User: The target is a transcriptional repressor from a Bacteroidia bacterium, possibly just one domain of it.

Target sequence: MDKKFWRQHGLRRTDCRMAVVGCLEAHATALSAQSLREEIGEIYDRTTFYRTLLTLEERGVIHRIVADSEVVKYALNVRRDLTEQHAHFYCDGCKQVWCLTQLAAPRYALRAGFTMTRVDCVVHGLCAECAKLLCRVGERRGD

Starting minibinder: MARLSRAGAPGGLRLRISNGPRLLNRALRRLRRAARREQRRTGRRVRVDIEIIVAPAEMRYMRIVARRIRRYFRRRGYDVSVEVVPEPPQ

In silico complex, binder last:
């Protein structure tokens, strides 16, 4: 991400912020905090690292995804308006999570007095690689 | 793979991390311990040469991390070089 990107989010470029964003850019799937820390190294102390995640989320640079009940993952907001309300894909086989940025999260009519602030849409299924593995198993059975 | 070895010259250590991001923390902890031992053994300023091999997509952020690693060892009195090298395509 360039200098213009950081200014647009009201953030100074720090080494830890740039490392986290760079790591997320390098991966096609969302990453847990543990995976991010493993990828950029413990050379950044734990307090600085977790504070960085909070700041990046607060400023709209990254977002959180809860696709199963136990693990929070993070992904970059590629575009301001579209990235906050898009679907995510969770693979039941490999447990990885993708942002489906071209698939808008649905908007629903709510009962009177209710106000919608956010919709989380998670599609569960098999990614292409896991689906291929399942197909090969079926072929061996002589189906 | 993380491979720690002595350099050809006395008081030198070389660390090569061929699966860079995933082994980084363990490799750096081992290097830190080895550098302290070598400093005690020789009584001289230890040189630390680090090579981190990563996928092409990881180059950008790993260079940022490399700058922090360089600062870490320099502040502790070591002569340090850190090089980030891309893996060839598979």

Where is the site?

Advisor: It spans the target's helical residues from D15 to A26 and E38 to I40, plus the loop from G41 to Y44, mixing hydrophobic surface with acidic side chains. The binder meets it with two helices. All structures and binding outcomes here are computed, and none is measured.

User: Binder Y72, in helix 2, rests against target I43. What happens to predicted binding with Y72L?

Advisor: It is roughly unchanged, so the start remains the running best. The variant has no reliable pose, so whether leucine takes over the contact is unclear.

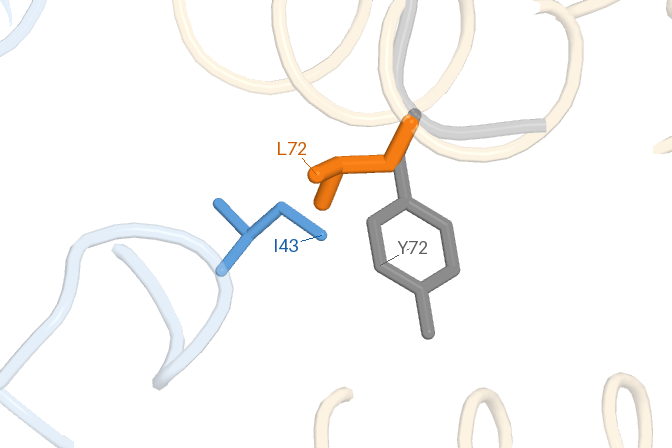
Y72L overlaid on the earlier pose by target I43, with the old side chain gray, the new orange and target residues blue. Here and below, any dashes link polar atoms that lie close in one sampled model; the text follows the consensus of the predictions, so the two can differ.

User: Binder R30, in helix 1, has no lasting target contact. Is R30E a predicted gain, loss or neutral?

Advisor: A gain, and the new running best. Glutamate makes no lasting contact either, so the contacts don't explain it.

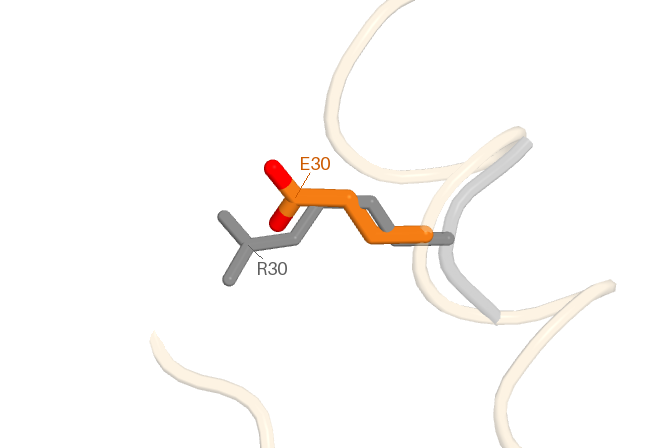
R30E, with no target residue near enough to draw.

User: Binder I64, in helix 2, packs against target D15, M18 and A19. Should I expect I64A to boost binding?

Advisor: No, expect a large decline. No dependable pose emerges; alanine is probably too small to cover that patch.

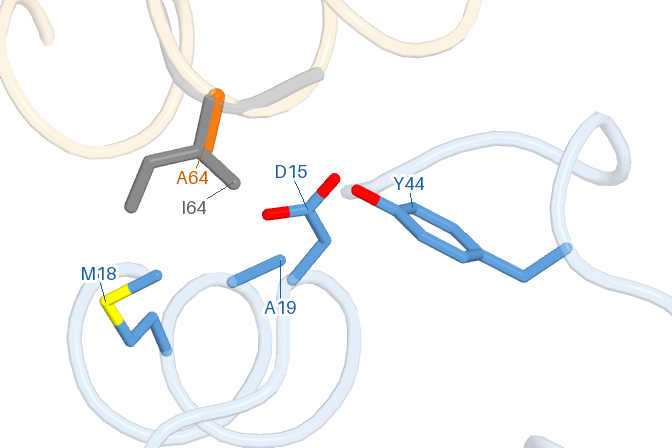
I64A overlaid on the earlier pose by target D15, M18, A19 and Y44.

User: Binder R60, in helix 2, forms a salt bridge with target E25, lies against M1 and hydrogen-bonds to its backbone. Which way does predicted affinity move with R60Q?

Advisor: Downward. Glutamine only grazes M1 and, being neutral, cannot form the salt bridge, which likely contributes.

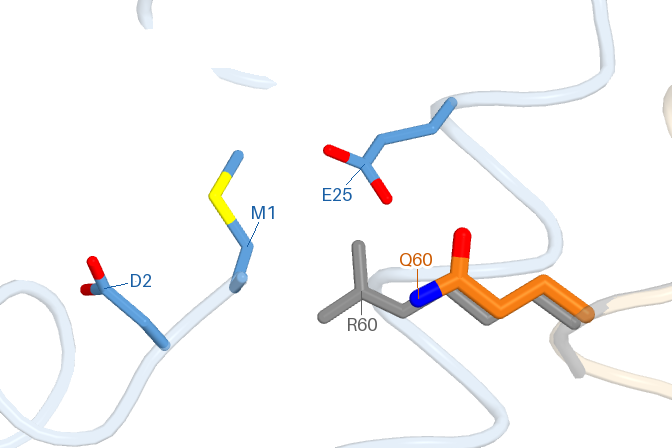
R60Q near target M1, D2 and E25.

User: What happens to predicted binding if R60L replaces that same arginine?

Advisor: It weakens. Leucine holds no steady contact. Both substitutions suggest that a long, positive side chain suits the spot beside target E25.

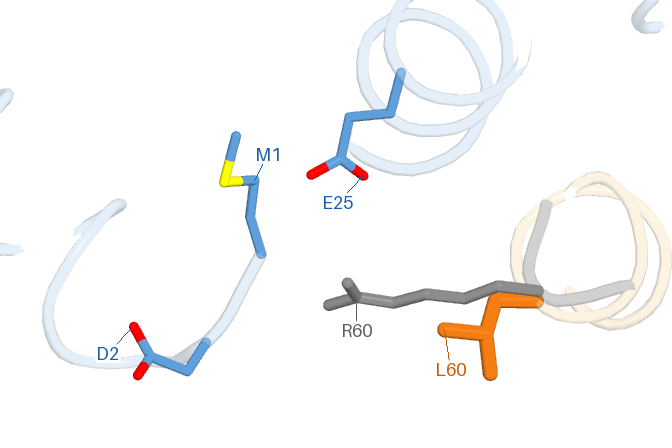
R60L near target M1, D2 and E25.

User: Binder E58, in helix 2, sits near the like-charged target E39. How would you label E58L for predicted binding?

Advisor: A large loss, with no trustworthy pose. Removing the repulsion is apparently not enough; a hydrophobic residue may be ill-suited beside that carboxylate.

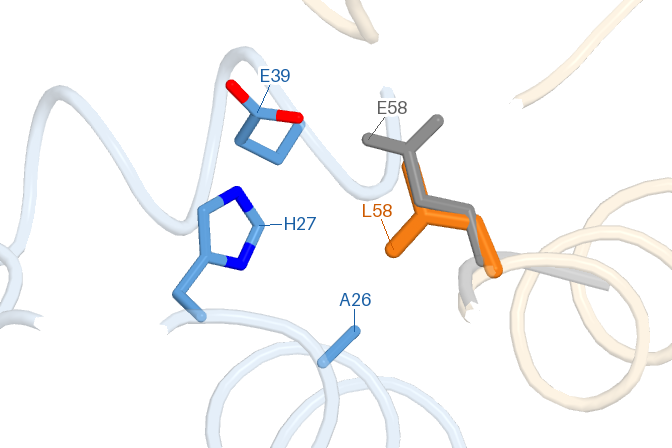
E58L overlaid on the earlier pose by target A26, H27 and E39.

User: Binder V65, in helix 2, leans on target I40. Should I expect V65T to boost binding?

Advisor: Yes, a large boost is predicted, and this becomes the running best. Threonine packs against target I40 and Y44, hydrogen-bonding to Y44 and the I40 backbone. It probably helps by keeping valine's shape while adding a hydroxyl within reach of polar partners. Elsewhere, binder Y61 gains packing with target E39 and binder I69 with target I43, while binder R60 loses its hydrogen bond to target M1.

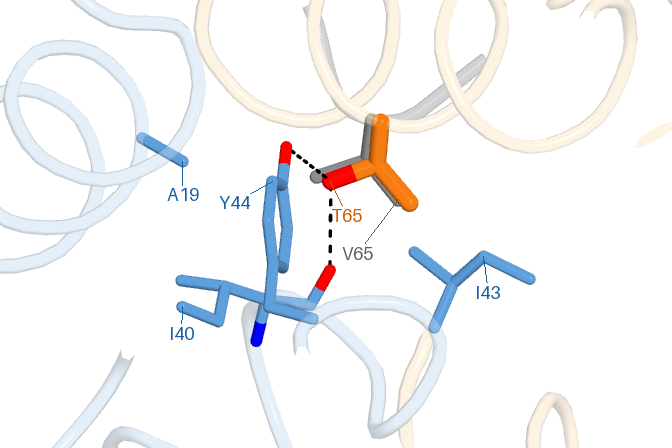
V65T among target A19, I40, I43 and Y44.

User: With T65 in place, binder I64 still covers target D15, M18 and A19. Where does predicted affinity go with I64A now?

Advisor: Sharply downward. The pose changes and alanine merely brushes D15. Isoleucine's bulk seems necessary in both backgrounds.

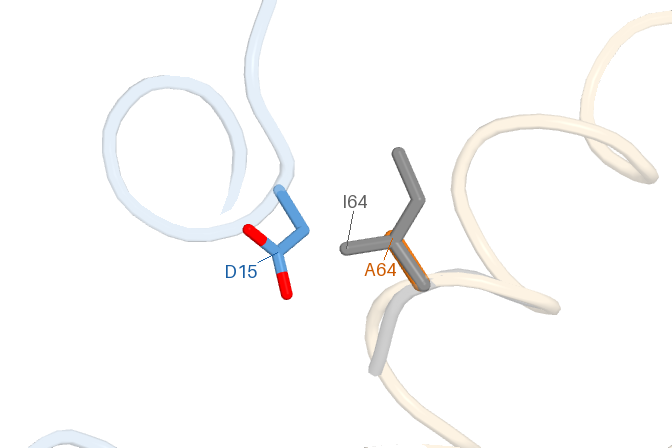
I64A near target D15, with the old binder overlaid on the new pose.

User: Binder Y61, in helix 2, lies across target A19, G22, C23, A26, E39 and I40, and hydrogen-bonds to E39. What happens to predicted binding with Y61G?

Advisor: It gets much weaker, with no reliable pose. Glycine removes the side chain behind all those contacts and may also loosen the helix.

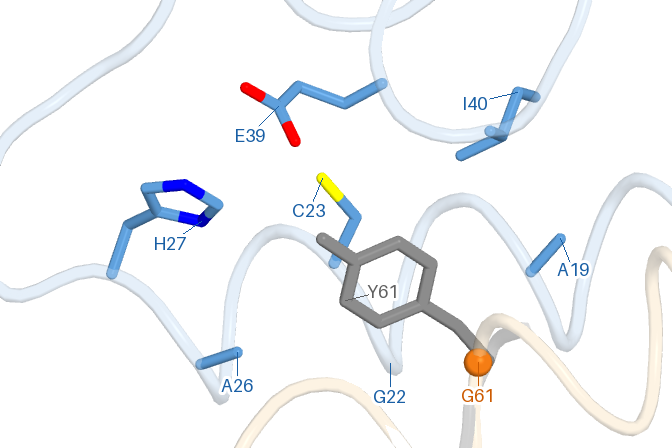
Y61G overlaid on the earlier pose by target A19, G22, C23, A26, E39 and I40.

User: Is Y61D, at the same tyrosine, a predicted gain, loss or neutral?

Advisor: A large loss, and the pose is uncertain. Aspartate would put a short, negative side chain on mostly nonpolar surface near target E39.

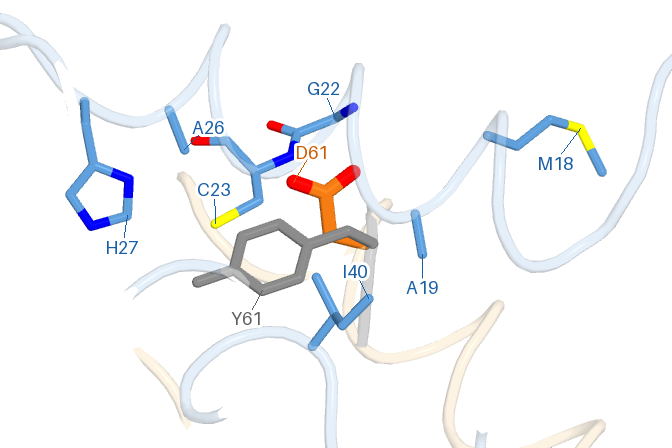
Y61D overlaid on the earlier pose by target M18, A19, G22, C23, A26 and I40.

User: Binder N25, in helix 1, touches target G41 and E42 and hydrogen-bonds to the E42 backbone. Should I expect N25Q to boost binding?

Advisor: No, expect a steep decline, with no dependable pose. Glutamine keeps the amide, but its extra carbon may misplace it against the loop.

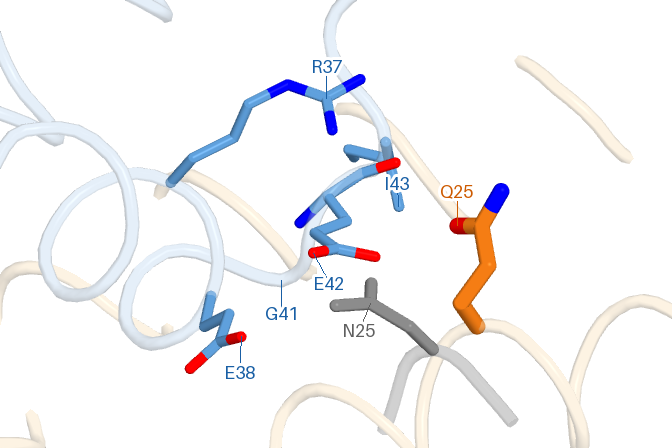
N25Q near target E38, G41, E42 and I43.

User: Back at binder Y61, with its broad packing and hydrogen bond, which way does predicted affinity move with Y61M?

Advisor: Far downward, without a convincing pose. Methionine is hydrophobic but lacks the flat ring and hydroxyl, so hydrophobicity alone seems insufficient.

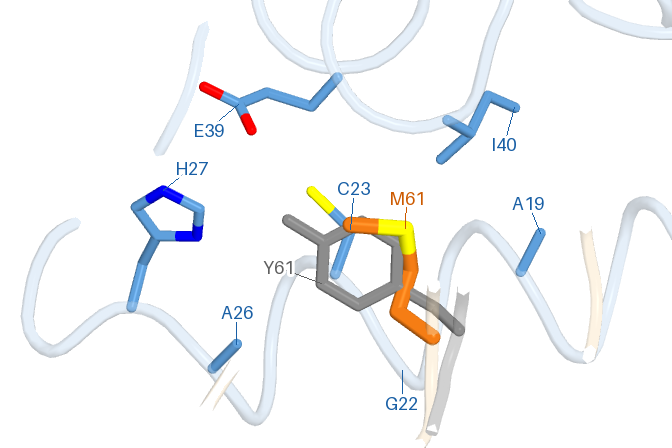
Y61M among target A19, G22, C23, A26, E39 and I40.

User: Binder R22, in helix 1, makes no steady target contact. What happens to predicted binding with R22Y?

Advisor: It gets much weaker, and the pose is unresolved. Direct contacts don't explain this, though arginine's charge may complement the nearby target E38 and E39.

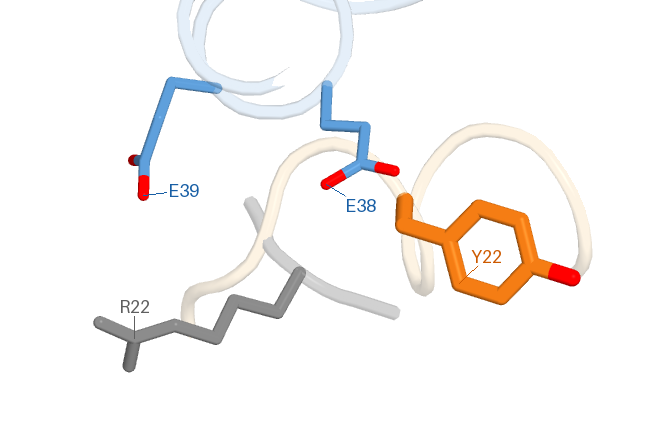
R22Y overlaid on the earlier pose by target E38 and E39.

User: Binder Y61 hydrogen-bonds to target E39. How would you label Y61R for predicted binding?

Advisor: A large loss, with no reliable pose. Arginine could in principle pair with E39, but probably cannot replace the ring's packing.

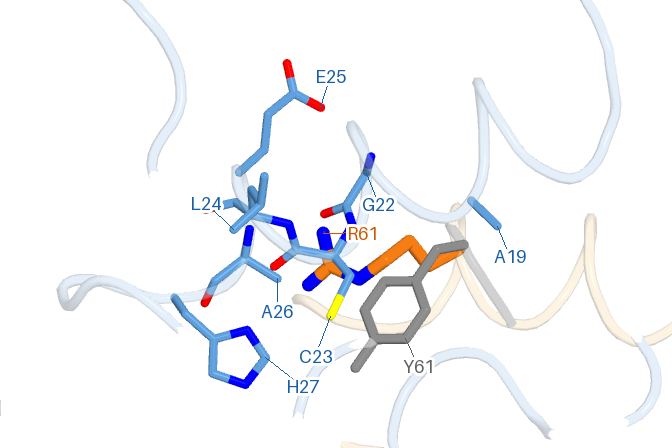
Y61R overlaid on the earlier pose by target A19, G22, C23, E25 and A26.

User: Binder A57, in helix 2, just grazes target A26. Should I expect A57S to boost binding?

Advisor: No, expect a decline. Serine grazes A26 too, so the contacts offer little explanation; its lower helix propensity might contribute.

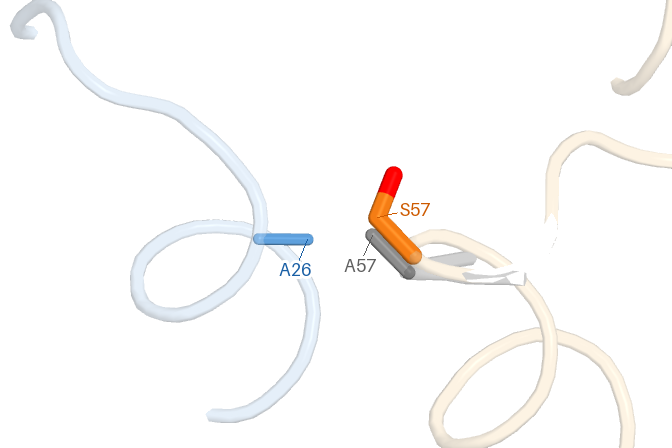
A57S beside target A26.

User: Returning to binder R22, which lacks a steady contact, where does predicted affinity go with R22V?

Advisor: Sharply downward, with no trustworthy pose. Valine and tyrosine differ greatly in shape, so the lost positive charge is a plausible shared cause.

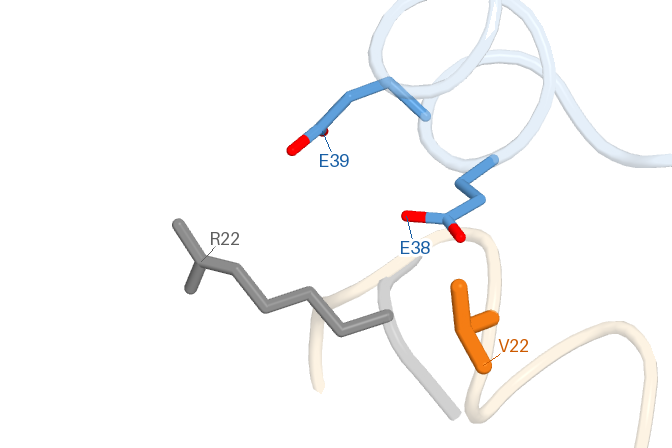
R22V overlaid on the earlier pose by target E38 and E39.

User: What happens to predicted binding if Y61W replaces the ring lying over target G22 and C23?

Advisor: It gets much weaker, and no pose is dependable. Tryptophan is aromatic but larger and lacks the hydroxyl. The site seems to need tyrosine's particular combination of shape and hydrogen bonding.

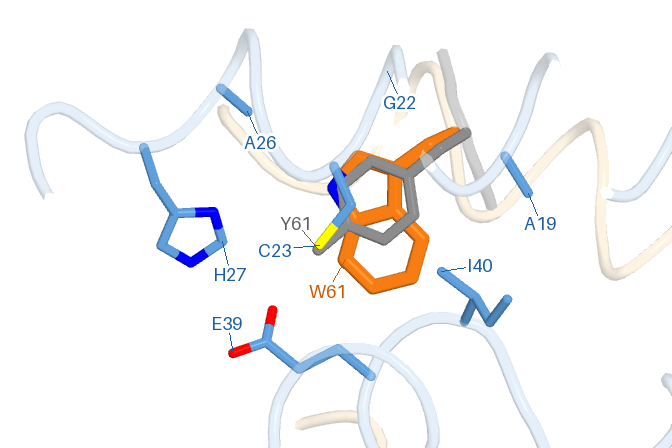
Y61W among target A19, G22, C23, A26, E39 and I40.

User: Binder N25 hydrogen-bonds to the backbone of target E42. Is N25Y a predicted gain, loss or neutral?

Advisor: A large loss, with the pose in doubt. Like glutamine, tyrosine may be too long to fit against the loop.

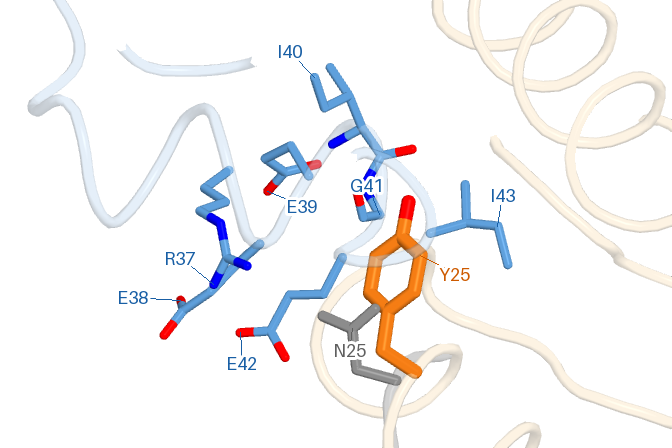
N25Y overlaid on the earlier pose by target E38, G41, E42 and I43.

User: Binder E58 still sits near the like-charged target E39. Should I expect E58K to boost binding?

Advisor: Yes, a boost is predicted, making this the running best. Lysine forms a salt bridge with E39. It likely turns repulsion into attraction, which leucine could not do.

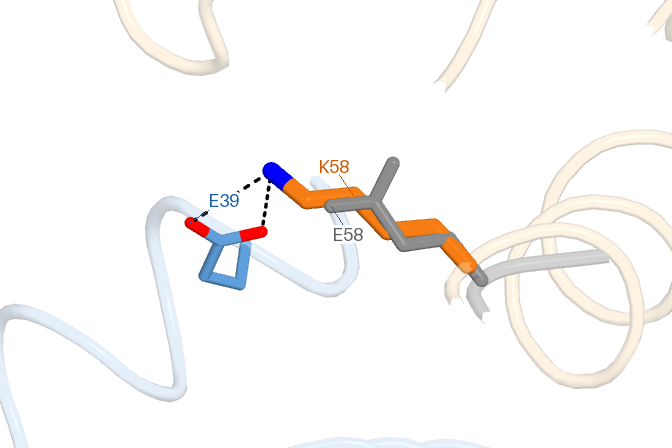
E58K beside target E39.

User: Which design is best overall?

Advisor: The one carrying R30E, V65T and E58K. It has a confidently modelled interface and is predicted to bind far better than the start.

Final sequence: MARLSRAGAPGGLRLRISNGPRLLNRALRELRRAARREQRRTGRRVRVDIEIIVAPAKMRYMRITARRIRRYFRRRGYDVSVEVVPEPPQ

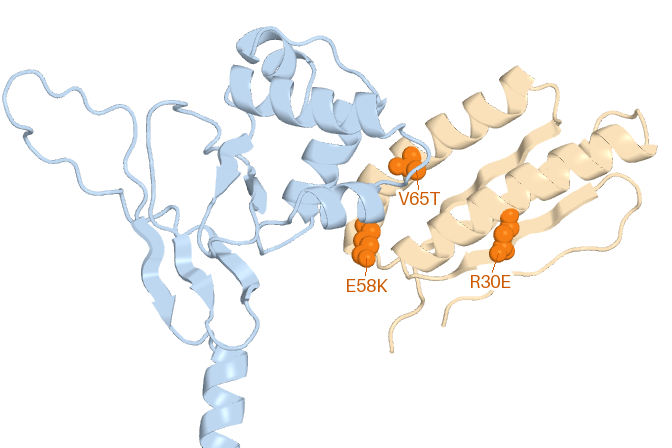
The final complex, with the target pale blue, the binder pale orange and the substituted side chains as orange spheres.

User: What does this target want from a binder?

Advisor: The predictions favor a closely fitted core on binder helix 2: tyrosine at 61 spanning the surface from target A19 to A26 and reaching E39 and I40, bulky isoleucine at 64 over target M18 and A19, and threonine at 65 hydrogen-bonding to target I40 and Y44. On helix 1, they favor a short asparagine at 25 against the target backbone.

Around that core, they favor positive charge. In the final model, binder K58 pairs with target E39, R60 with E25, and R22 now with E38. Binder R29 and R67 also pair with target E42 and D15, though neither is tested by substitution. Alanine is preferred to serine at 57, and glutamate to arginine at 30, for reasons the contacts leave open.

The predictions argue against replacing binder Y61, shrinking I64, lengthening N25, putting leucine at 58, or giving up the arginines at 22 and 60.